# Changing an antibody Fv against a GNAT family acetyltransferase

The binder covers a patch of a GNAT family acetyltransferase made of a loop rich in glutamate and isoleucine, a neighboring helix, nearby strand residues and a histidine-bearing loop.

Target sequence: MIRKVSIKDAKYLRDITAEELGYDVTLEFMERQIKKLVVDEEKHFIIVYEKEEIGIPIGYVHAELYESIYSEPMFNVLGLAVTKHCQTSGVGRALMEALEEEAKRRNLIGIRLNSSEKRMNAHQFYEHIGYISDKKQKRFLKVF

Starting design: VH: QITLKESGPTLVKPTQTLTLTCTVSGFSLTDFAVHWIRQPPGKALEWLGVILKNGKTHYNAAFMSRLTITKDNSKNQVVLTMNNMDPVDTATYYCARDLTSEDYGSYWGQGTLVTVSS VL: DIQMTQSPSSLSASVGDRVTITCKASQDVYIFLAWYQQKPGKAPKLLIYDATKRATGVPDRFSGSGYGTDFTFTISSLQPEDIATYFCQQLEKTPFTFGQGTKLEIK

Predicted starting complex, target first:
Amino acid sequence: MIRKVSIKDAKYLRDITAEELGYDVTLEFMERQIKKLVVDEEKHFIIVYEKEEIGIPIGYVHAELYESIYSEPMFNVLGLAVTKHCQTSGVGRALMEALEEEAKRRNLIGIRLNSSEKRMNAHQFYEHIGYISDKKQKRFLKVF
Amino acid sequence: QITLKESGPTLVKPTQTLTLTCTVSGFSLTDFAVHWIRQPPGKALEWLGVILKNGKTHYNAAFMSRLTITKDNSKNQVVLTMNNMDPVDTATYYCARDLTSEDYGSYWGQGTLVTVSS
Amino acid sequence: DIQMTQSPSSLSASVGDRVTITCKASQDVYIFLAWYQQKPGKAPKLLIYDATKRATGVPDRFSGSGYGTDFTFTISSLQPEDIATYFCQQLEKTPFTFGQGTKLEIK
């Protein structure tokens, strides 16, 4: 079942994020970020897929509103993660479909995302559900 | 305080239908699934089935032909119905609310012993 | 159905001892394993969920480990109130099957 994220999901989302996306943050950091971001529903949209028989998340998608001075608004996917054994059961597709429904409800022109070159299984997944890989980009970072 | 309590007959004759009611308090059946589990005397626990918050059910295939789980969200009641009872169905029957991300506990009723004999 | 094989079936130990109980699943259940304590005449009480995480209010002496098919439950320093039967349950796939139990007694 798909629903909006709750702060109580943080323990599961922290574990899923660390294992599937490789971002290993503390539970306290995850709780703080979820609490902060959910109050800005226009900017952040975070939904979870709940294991049907018990109320725990087994996957999530996090999107932000993406807009620039030269583009119409879209969703930008910041994270999509599904616990490993559920990745072939349609959970990721259901999450992306729910995100697409919300994008349409908001009259956004589409959904965009970047995926690391190393995530070949993710590339196949997005292509299978109708996304088009049209660009490669370099990421530049400067830390202060 | 979260509670679940099983009620119904404690003695049933072979071939009769067992009906047990689980009355819940401290949470809404629209928000949580409720499971039924039984334990024959001195034996392992057996999972019977679940009714989900949306009313959908999943049953253990071993009991599926004679087992029905229903609920009334407004009365805080979950009902187990088991047809064609046999002496091997003698057990303590539990209803339980399982783990959720809302809390990290599992809540069980005290159980009710149902004896099936003539 | 996923079969849960628990060992030993009974165990006798002294106060202060480290106690270890194992549970083996016939199929991969990943992290979806729980450990319960059941005292005579009482309903089971959840101790460990998701293989390794303590439920609310459970003392630190109770722990779980494992992933996939092989799981271990440990009491680091046995207390008199820990006399009970202990069960594992898999929560990966219905029917959510239980182990046969381990009866723990104090010497």

All structures and outcomes here are computed predictions, plausible but untested by experiment. H: and L: mark the binder's heavy and light chains, and unprefixed residues belong to the target. Numbering is sequential along each chain.

## H:tyrosine 104 to leucine and L:tyrosine 49 to phenylalanine

H:Tyr104 hydrogen-bonds to the Lys8 backbone and rests against Lys11, while L:Tyr49 hydrogen-bonds to Lys11 and touches Tyr12. Does replacing both raise, lower or preserve binding?

It lowers predicted binding, so the start remains the working design. The mutant cannot be placed reliably. Losing the hydroxyls may matter, but neither change can be blamed alone.

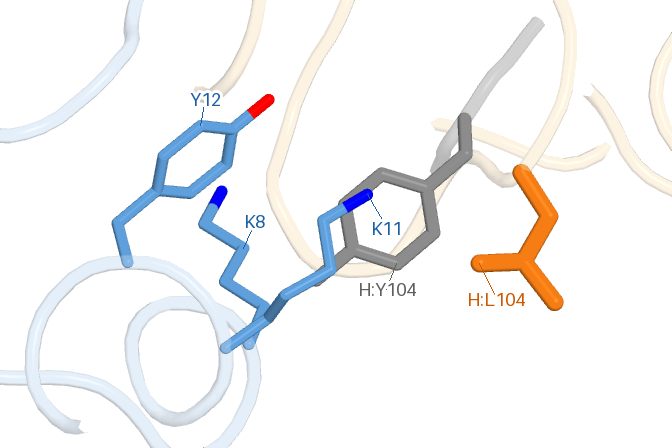
H:tyrosine 104 (gray) to leucine (orange), with target Lys8, Lys11 and Tyr12 in blue. Dashes in these pictures mark polar contacts in a single prediction; the text goes by what most predictions agree on, which may be fewer bonds.

## H:threonine 100 to phenylalanine

H:Thr100 lies against Gly55. With phenylalanine here, does the binder hold more or less avidly?

Less avidly, the model suggests. The new contacts are uncertain, but a ring may be too bulky so near the target's backbone.

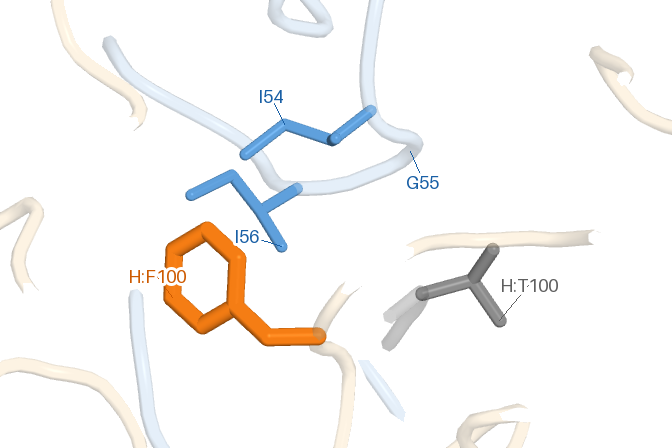
H:threonine 100 to phenylalanine, overlaid on the earlier pose, with Ile54, Gly55 and Ile56.

## L:phenylalanine 96 to tryptophan

L:Phe96 touches Glu53. Is tryptophan's effect on affinity positive, negative or null?

Negative, by prediction. No dependable arrangement emerges; perhaps the larger ring crowds the loop.

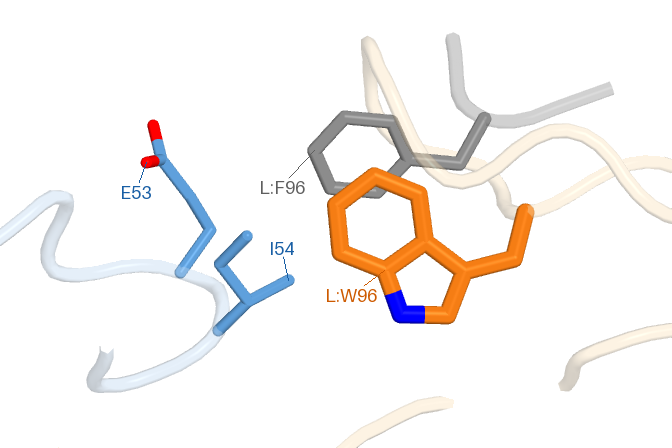
L:phenylalanine 96 to tryptophan, with Glu53 and Ile54.

## L:lysine 53 to histidine and L:glutamate 92 to tryptophan

L:Lys53 forms a salt bridge with Asp15. L:Glu92 hydrogen-bonds to His85 and, through its backbone, to Lys51. Do these changes compromise binding?

Yes, in the model, which leaves the docking unresolved. Tryptophan may suit these polar partners poorly, though its effect is not isolated.

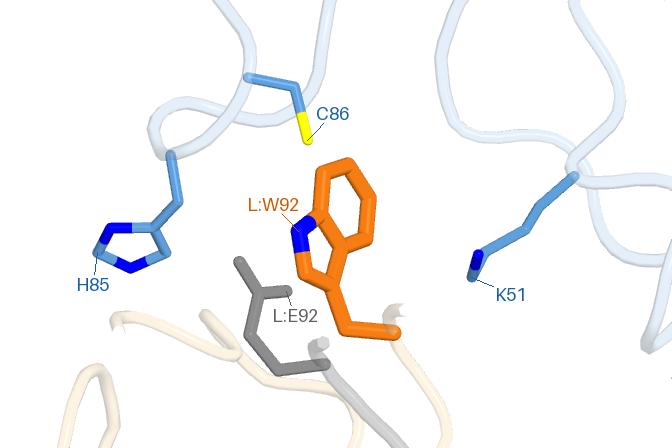
L:glutamate 92 to tryptophan, with Lys51, His85 and Cys86.

## H:serine 101 to valine

H:Ser101 hydrogen-bonds to Asp9 and pairs backbone to backbone with Gly55. Does valine damage the interface?

Yes, predicted binding suffers. Valine's placement is unclear, but it has no hydroxyl to offer Asp9, a plausible cost.

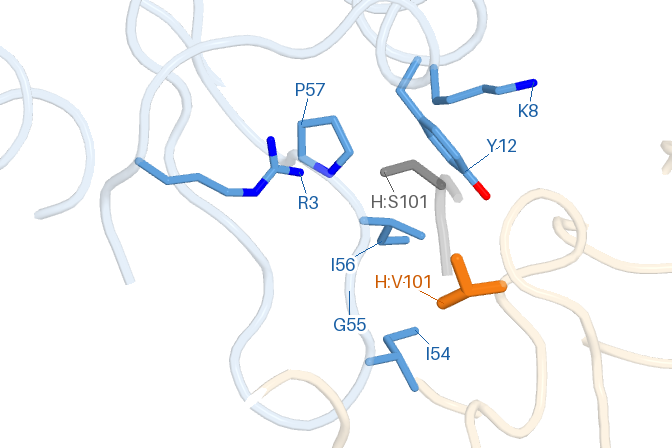
H:serine 101 to valine, overlaid on the earlier pose, with Arg3, Tyr12 and Gly55.

## H:glutamate 102 to aspartate

H:Glu102 only grazes Lys8. Does shortening it raise, lower or preserve binding?

It lowers computed binding and leaves the geometry uncertain. So faint a contact does not explain the loss.

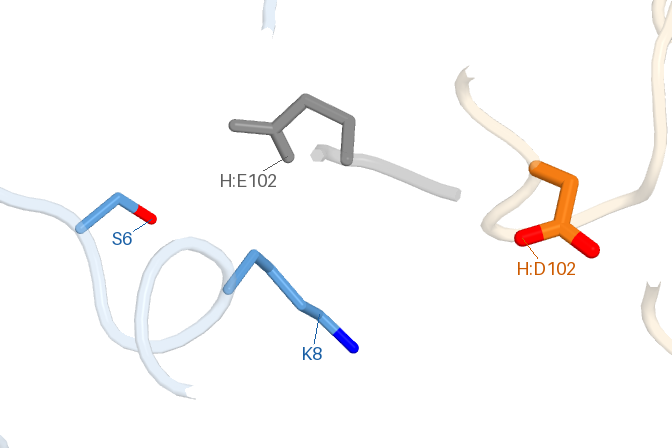
H:glutamate 102 to aspartate, overlaid on the earlier pose, with Ser6 and Lys8.

## L:lysine 53 to serine

L:Lys53, in CDR-L2, pairs with Asp15. With serine here, is binding more or less avid?

More avid, by prediction, and this mutant becomes the working design. Serine gives up the salt bridge and just brushes Lys11, which trades its hydrogen bond with L:Tyr49 for a salt bridge with L:Asp50. L:Tyr30 gains a hydrogen bond to Glu19 and contact with Thr83. A smaller residue may let the light chain settle better.

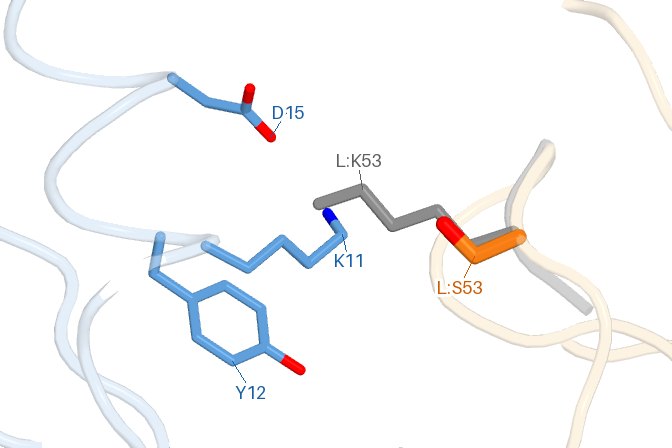
L:lysine 53 to serine, with Lys11, Tyr12 and Asp15.

## H:valine 50 to lysine

H:Val50 scarcely reaches Glu53. Is lysine's effect on affinity positive, negative or null?

Strongly negative in the model, with no trustworthy complex. Despite the acidic loop nearby, there may be no room for a long, charged side chain.

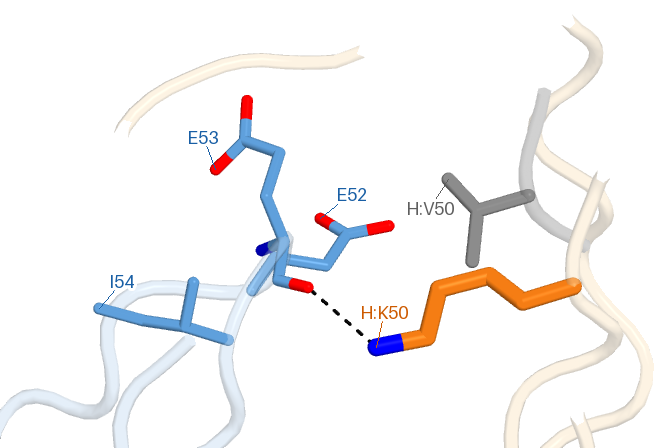
H:valine 50 to lysine, with Glu52, Glu53 and Ile54.

## L:phenylalanine 32 to tryptophan and L:glutamate 92 to aspartate

L:Phe32 nestles among Lys51, Ile56, Ile58 and His85, while L:Glu92 hydrogen-bonds to Lys51 and His85. Does this pair of changes compromise binding?

No, it is a predicted improvement, and both are carried forward. The new residues keep those partners, and L:Tyr30 gains a hydrogen bond to Thr83. A broader ring, a shorter acid or both may fit more snugly.

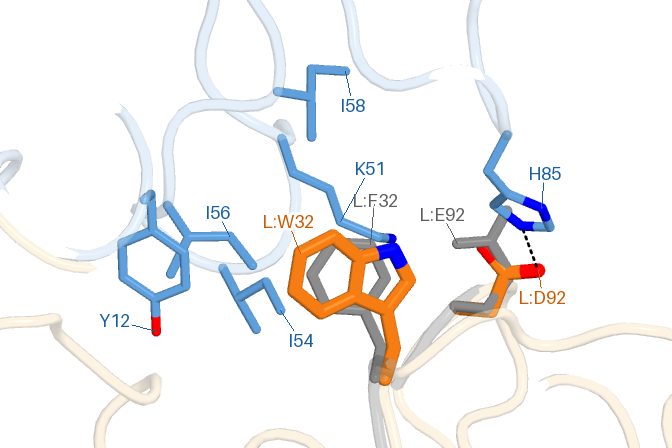
L:phenylalanine 32 to tryptophan and L:glutamate 92 to aspartate, with Lys51, Ile56, Ile58 and His85.

## H:tyrosine 104 to arginine

In the working design, H:Tyr104 only skims Lys11 and Tyr12. Does arginine damage the interface?

No, binding is expected to hold, though the change is not kept. Arginine finds no lasting partner, and H:Asn54 loses touch with Met1. Tyrosine probably contributes little in this setting.

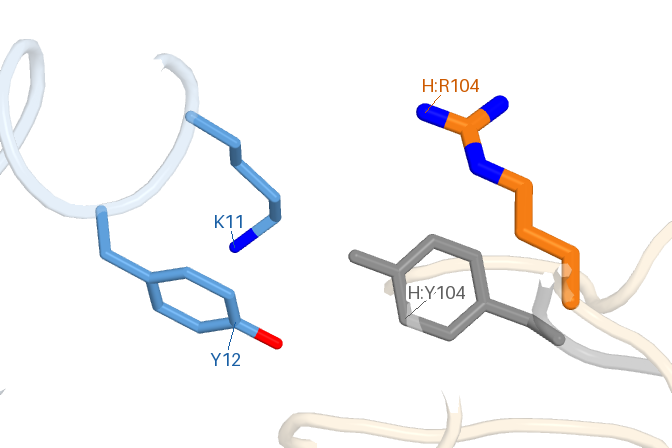
H:tyrosine 104 to arginine, with Lys11 and Tyr12.

## H:leucine 52 to lysine and L:tyrosine 30 to leucine

H:Leu52 rests on Glu52, while L:Tyr30 hydrogen-bonds to Thr83 and leans on His85. Does replacing both raise, lower or preserve binding?

It sharply lowers predicted binding, and the new contacts cannot be assigned. Disturbed packing, the missing hydroxyl or both could be responsible.

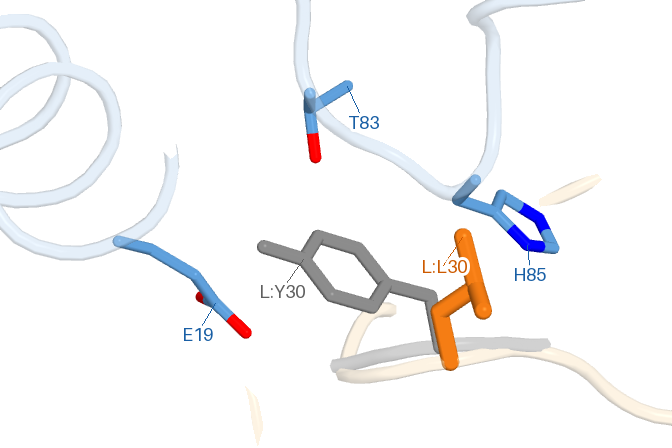
L:tyrosine 30 to leucine, overlaid on the earlier pose, with Glu19, Thr83 and His85.

## L:aspartate 50 to tryptophan

L:Asp50 forms a salt bridge with Lys11 and hydrogen-bonds to Tyr12. With tryptophan here, is binding more or less avid?

Far less avid, the model indicates, without settling on a structure. Tryptophan removes the charge that complements Lys11 and probably crowds the helix.

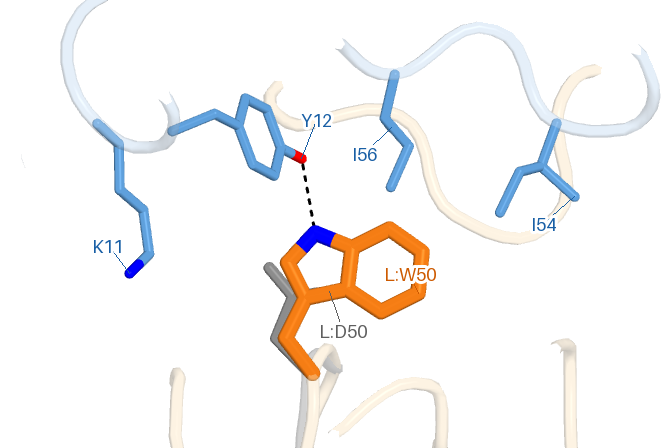
L:aspartate 50 to tryptophan, with Lys11, Tyr12, Ile54 and Ile56.

## H:serine 101 to leucine

H:Ser101 now simply lies against Tyr12. Is leucine's effect on affinity positive, negative or null?

About null, by prediction, so serine stays. Leucine keeps the Tyr12 contact, and L:Phe96 reaches Ile54. With serine making no hydrogen bonds to the target here, there may be little to lose.

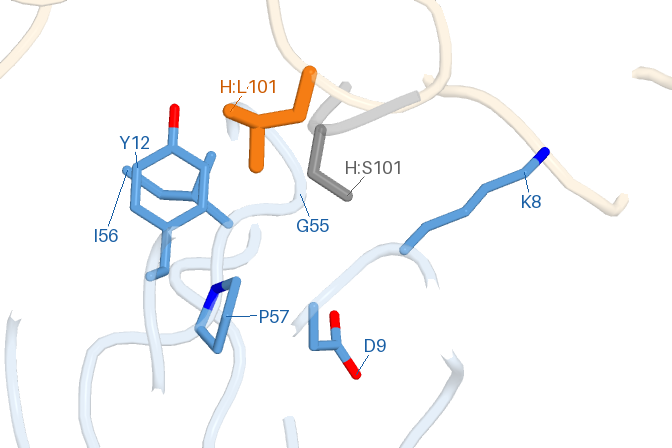
H:serine 101 to leucine, with Asp9, Tyr12 and Gly55.

## L:leucine 91 to aspartate

L:Leu91 hydrogen-bonds through its backbone to Lys51. Does aspartate compromise binding?

Yes, modelled binding falls steeply, and no reliable pose results. A backbone bond need not depend on the side chain, so the likelier problem is a charge beside nonpolar Ile54.

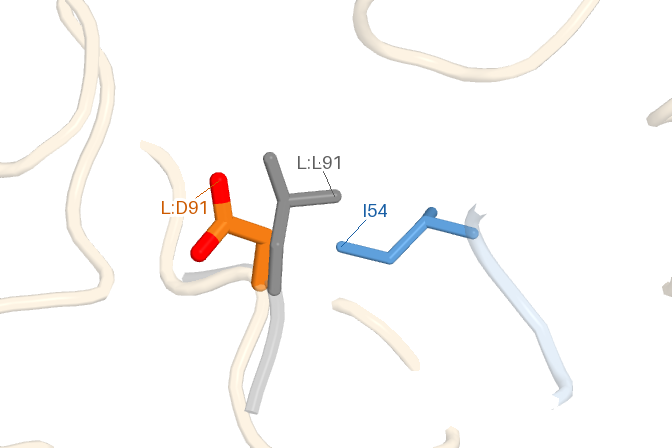
L:leucine 91 to aspartate, overlaid on the earlier pose, with Ile54.

## H:aspartate 98 to leucine

H:Asp98 touches Ile54 and hydrogen-bonds to the Gly55 backbone. Does leucine damage the interface?

No, predicted binding benefits greatly, and this mutant becomes the working design. Leucine loses the hydrogen bond but stays against Ile54. H:Leu99 now meets Ile56, H:Thr100 meets Gly55, and H:Ser101 hydrogen-bonds to the Gly55 backbone. A nonpolar partner for Ile54 probably helps CDR-H3 lie along the loop.

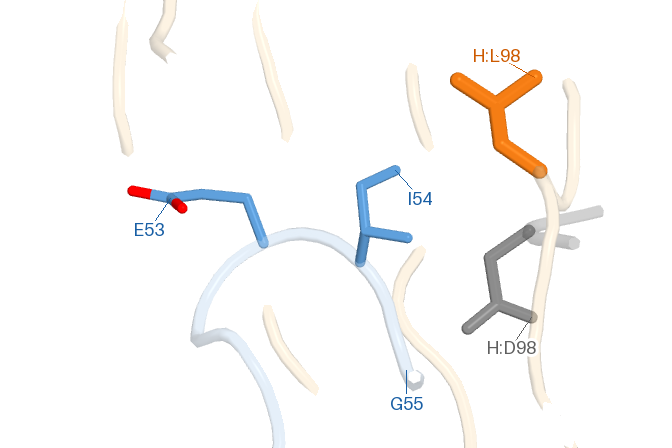
H:aspartate 98 to leucine, with Glu53, Ile54 and Gly55.

## L:tyrosine 30 to leucine

L:Tyr30 hydrogen-bonds to Glu19 and Thr83 and rests on His85. Does leucine, on its own, raise, lower or preserve binding?

It greatly lowers computed binding. Leucine still touches His85 but makes neither bond. Although L:Tyr49 gains contact with Lys11, H:Leu98, H:Leu99 and H:Glu102 lose their packing against Ile54, Ile56 and Lys8. The tyrosine may therefore help orient the whole binder.

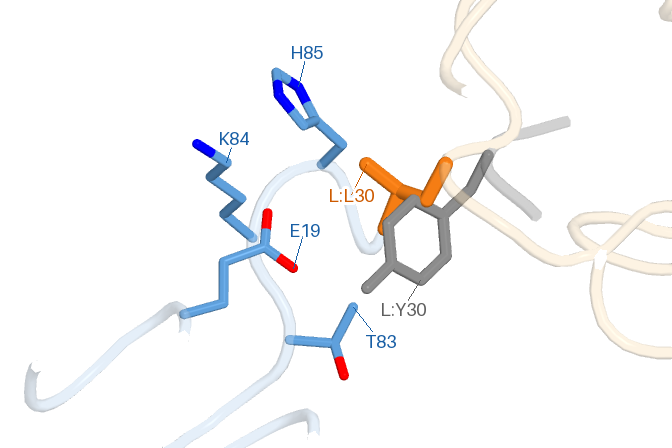
L:tyrosine 30 to leucine, with Glu19, Thr83 and His85.

## H:serine 101 to isoleucine

H:Ser101 now hydrogen-bonds to Arg3, Asp9 and Gly55 and touches Tyr12. With isoleucine here, is binding more or less avid?

Less avid, by prediction. Isoleucine touches Lys8, Tyr12 and Ile56, and the H:Glu102 backbone bonds to Lys8. However, serine's hydrogen bonds vanish, and H:Leu98, H:Leu99 and H:Thr100 lose their loop contacts. Like valine and unlike leucine, isoleucine branches next to the backbone, which may add to the cost.

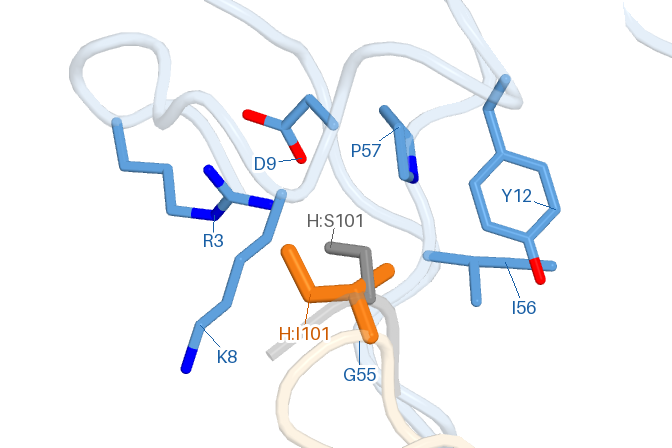
H:serine 101 to isoleucine, with Arg3, Asp9, Tyr12 and Gly55.

## What this target wants from a binder

The best design combines L:lysine 53 to serine, L:phenylalanine 32 to tryptophan, L:glutamate 92 to aspartate and H:aspartate 98 to leucine. It is predicted to bind far better than the start, with a confidently modelled interface.

Final design: VH: QITLKESGPTLVKPTQTLTLTCTVSGFSLTDFAVHWIRQPPGKALEWLGVILKNGKTHYNAAFMSRLTITKDNSKNQVVLTMNNMDPVDTATYYCARLLTSEDYGSYWGQGTLVTVSS VL: DIQMTQSPSSLSASVGDRVTITCKASQDVYIWLAWYQQKPGKAPKLLIYDATSRATGVPDRFSGSGYGTDFTFTISSLQPEDIATYFCQQLDKTPFTFGQGTKLEIK

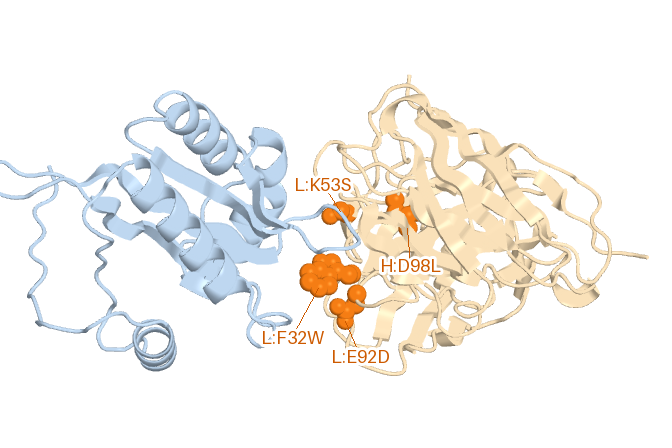
The final complex, with the target pale blue, the binder pale orange and the changed side chains as orange spheres.

The predictions favor nonpolar side chains around Ile54 and Ile56, supplied by H:Leu98, H:Leu99, L:Leu91, L:Phe96 and L:Trp32. Around that core they favor matched polar groups: L:Tyr30 for Glu19 and Thr83, L:Asp50 for Lys11 and Tyr12, an acid such as L:Asp92 for Lys51 and His85, and H:Ser101 for Arg3, Asp9 and Gly55. Beside the helix, small L:Ser53 is preferred to a salt-bridging lysine.

They disfavor charge in place of H:Val50, H:Leu98 or L:Leu91, and large rings in place of H:Thr100, L:Asp50 or L:Phe96. They also argue against shortening H:Glu102, replacing H:Ser101 with valine or isoleucine, and giving up the hydrogen bonds of L:Tyr30.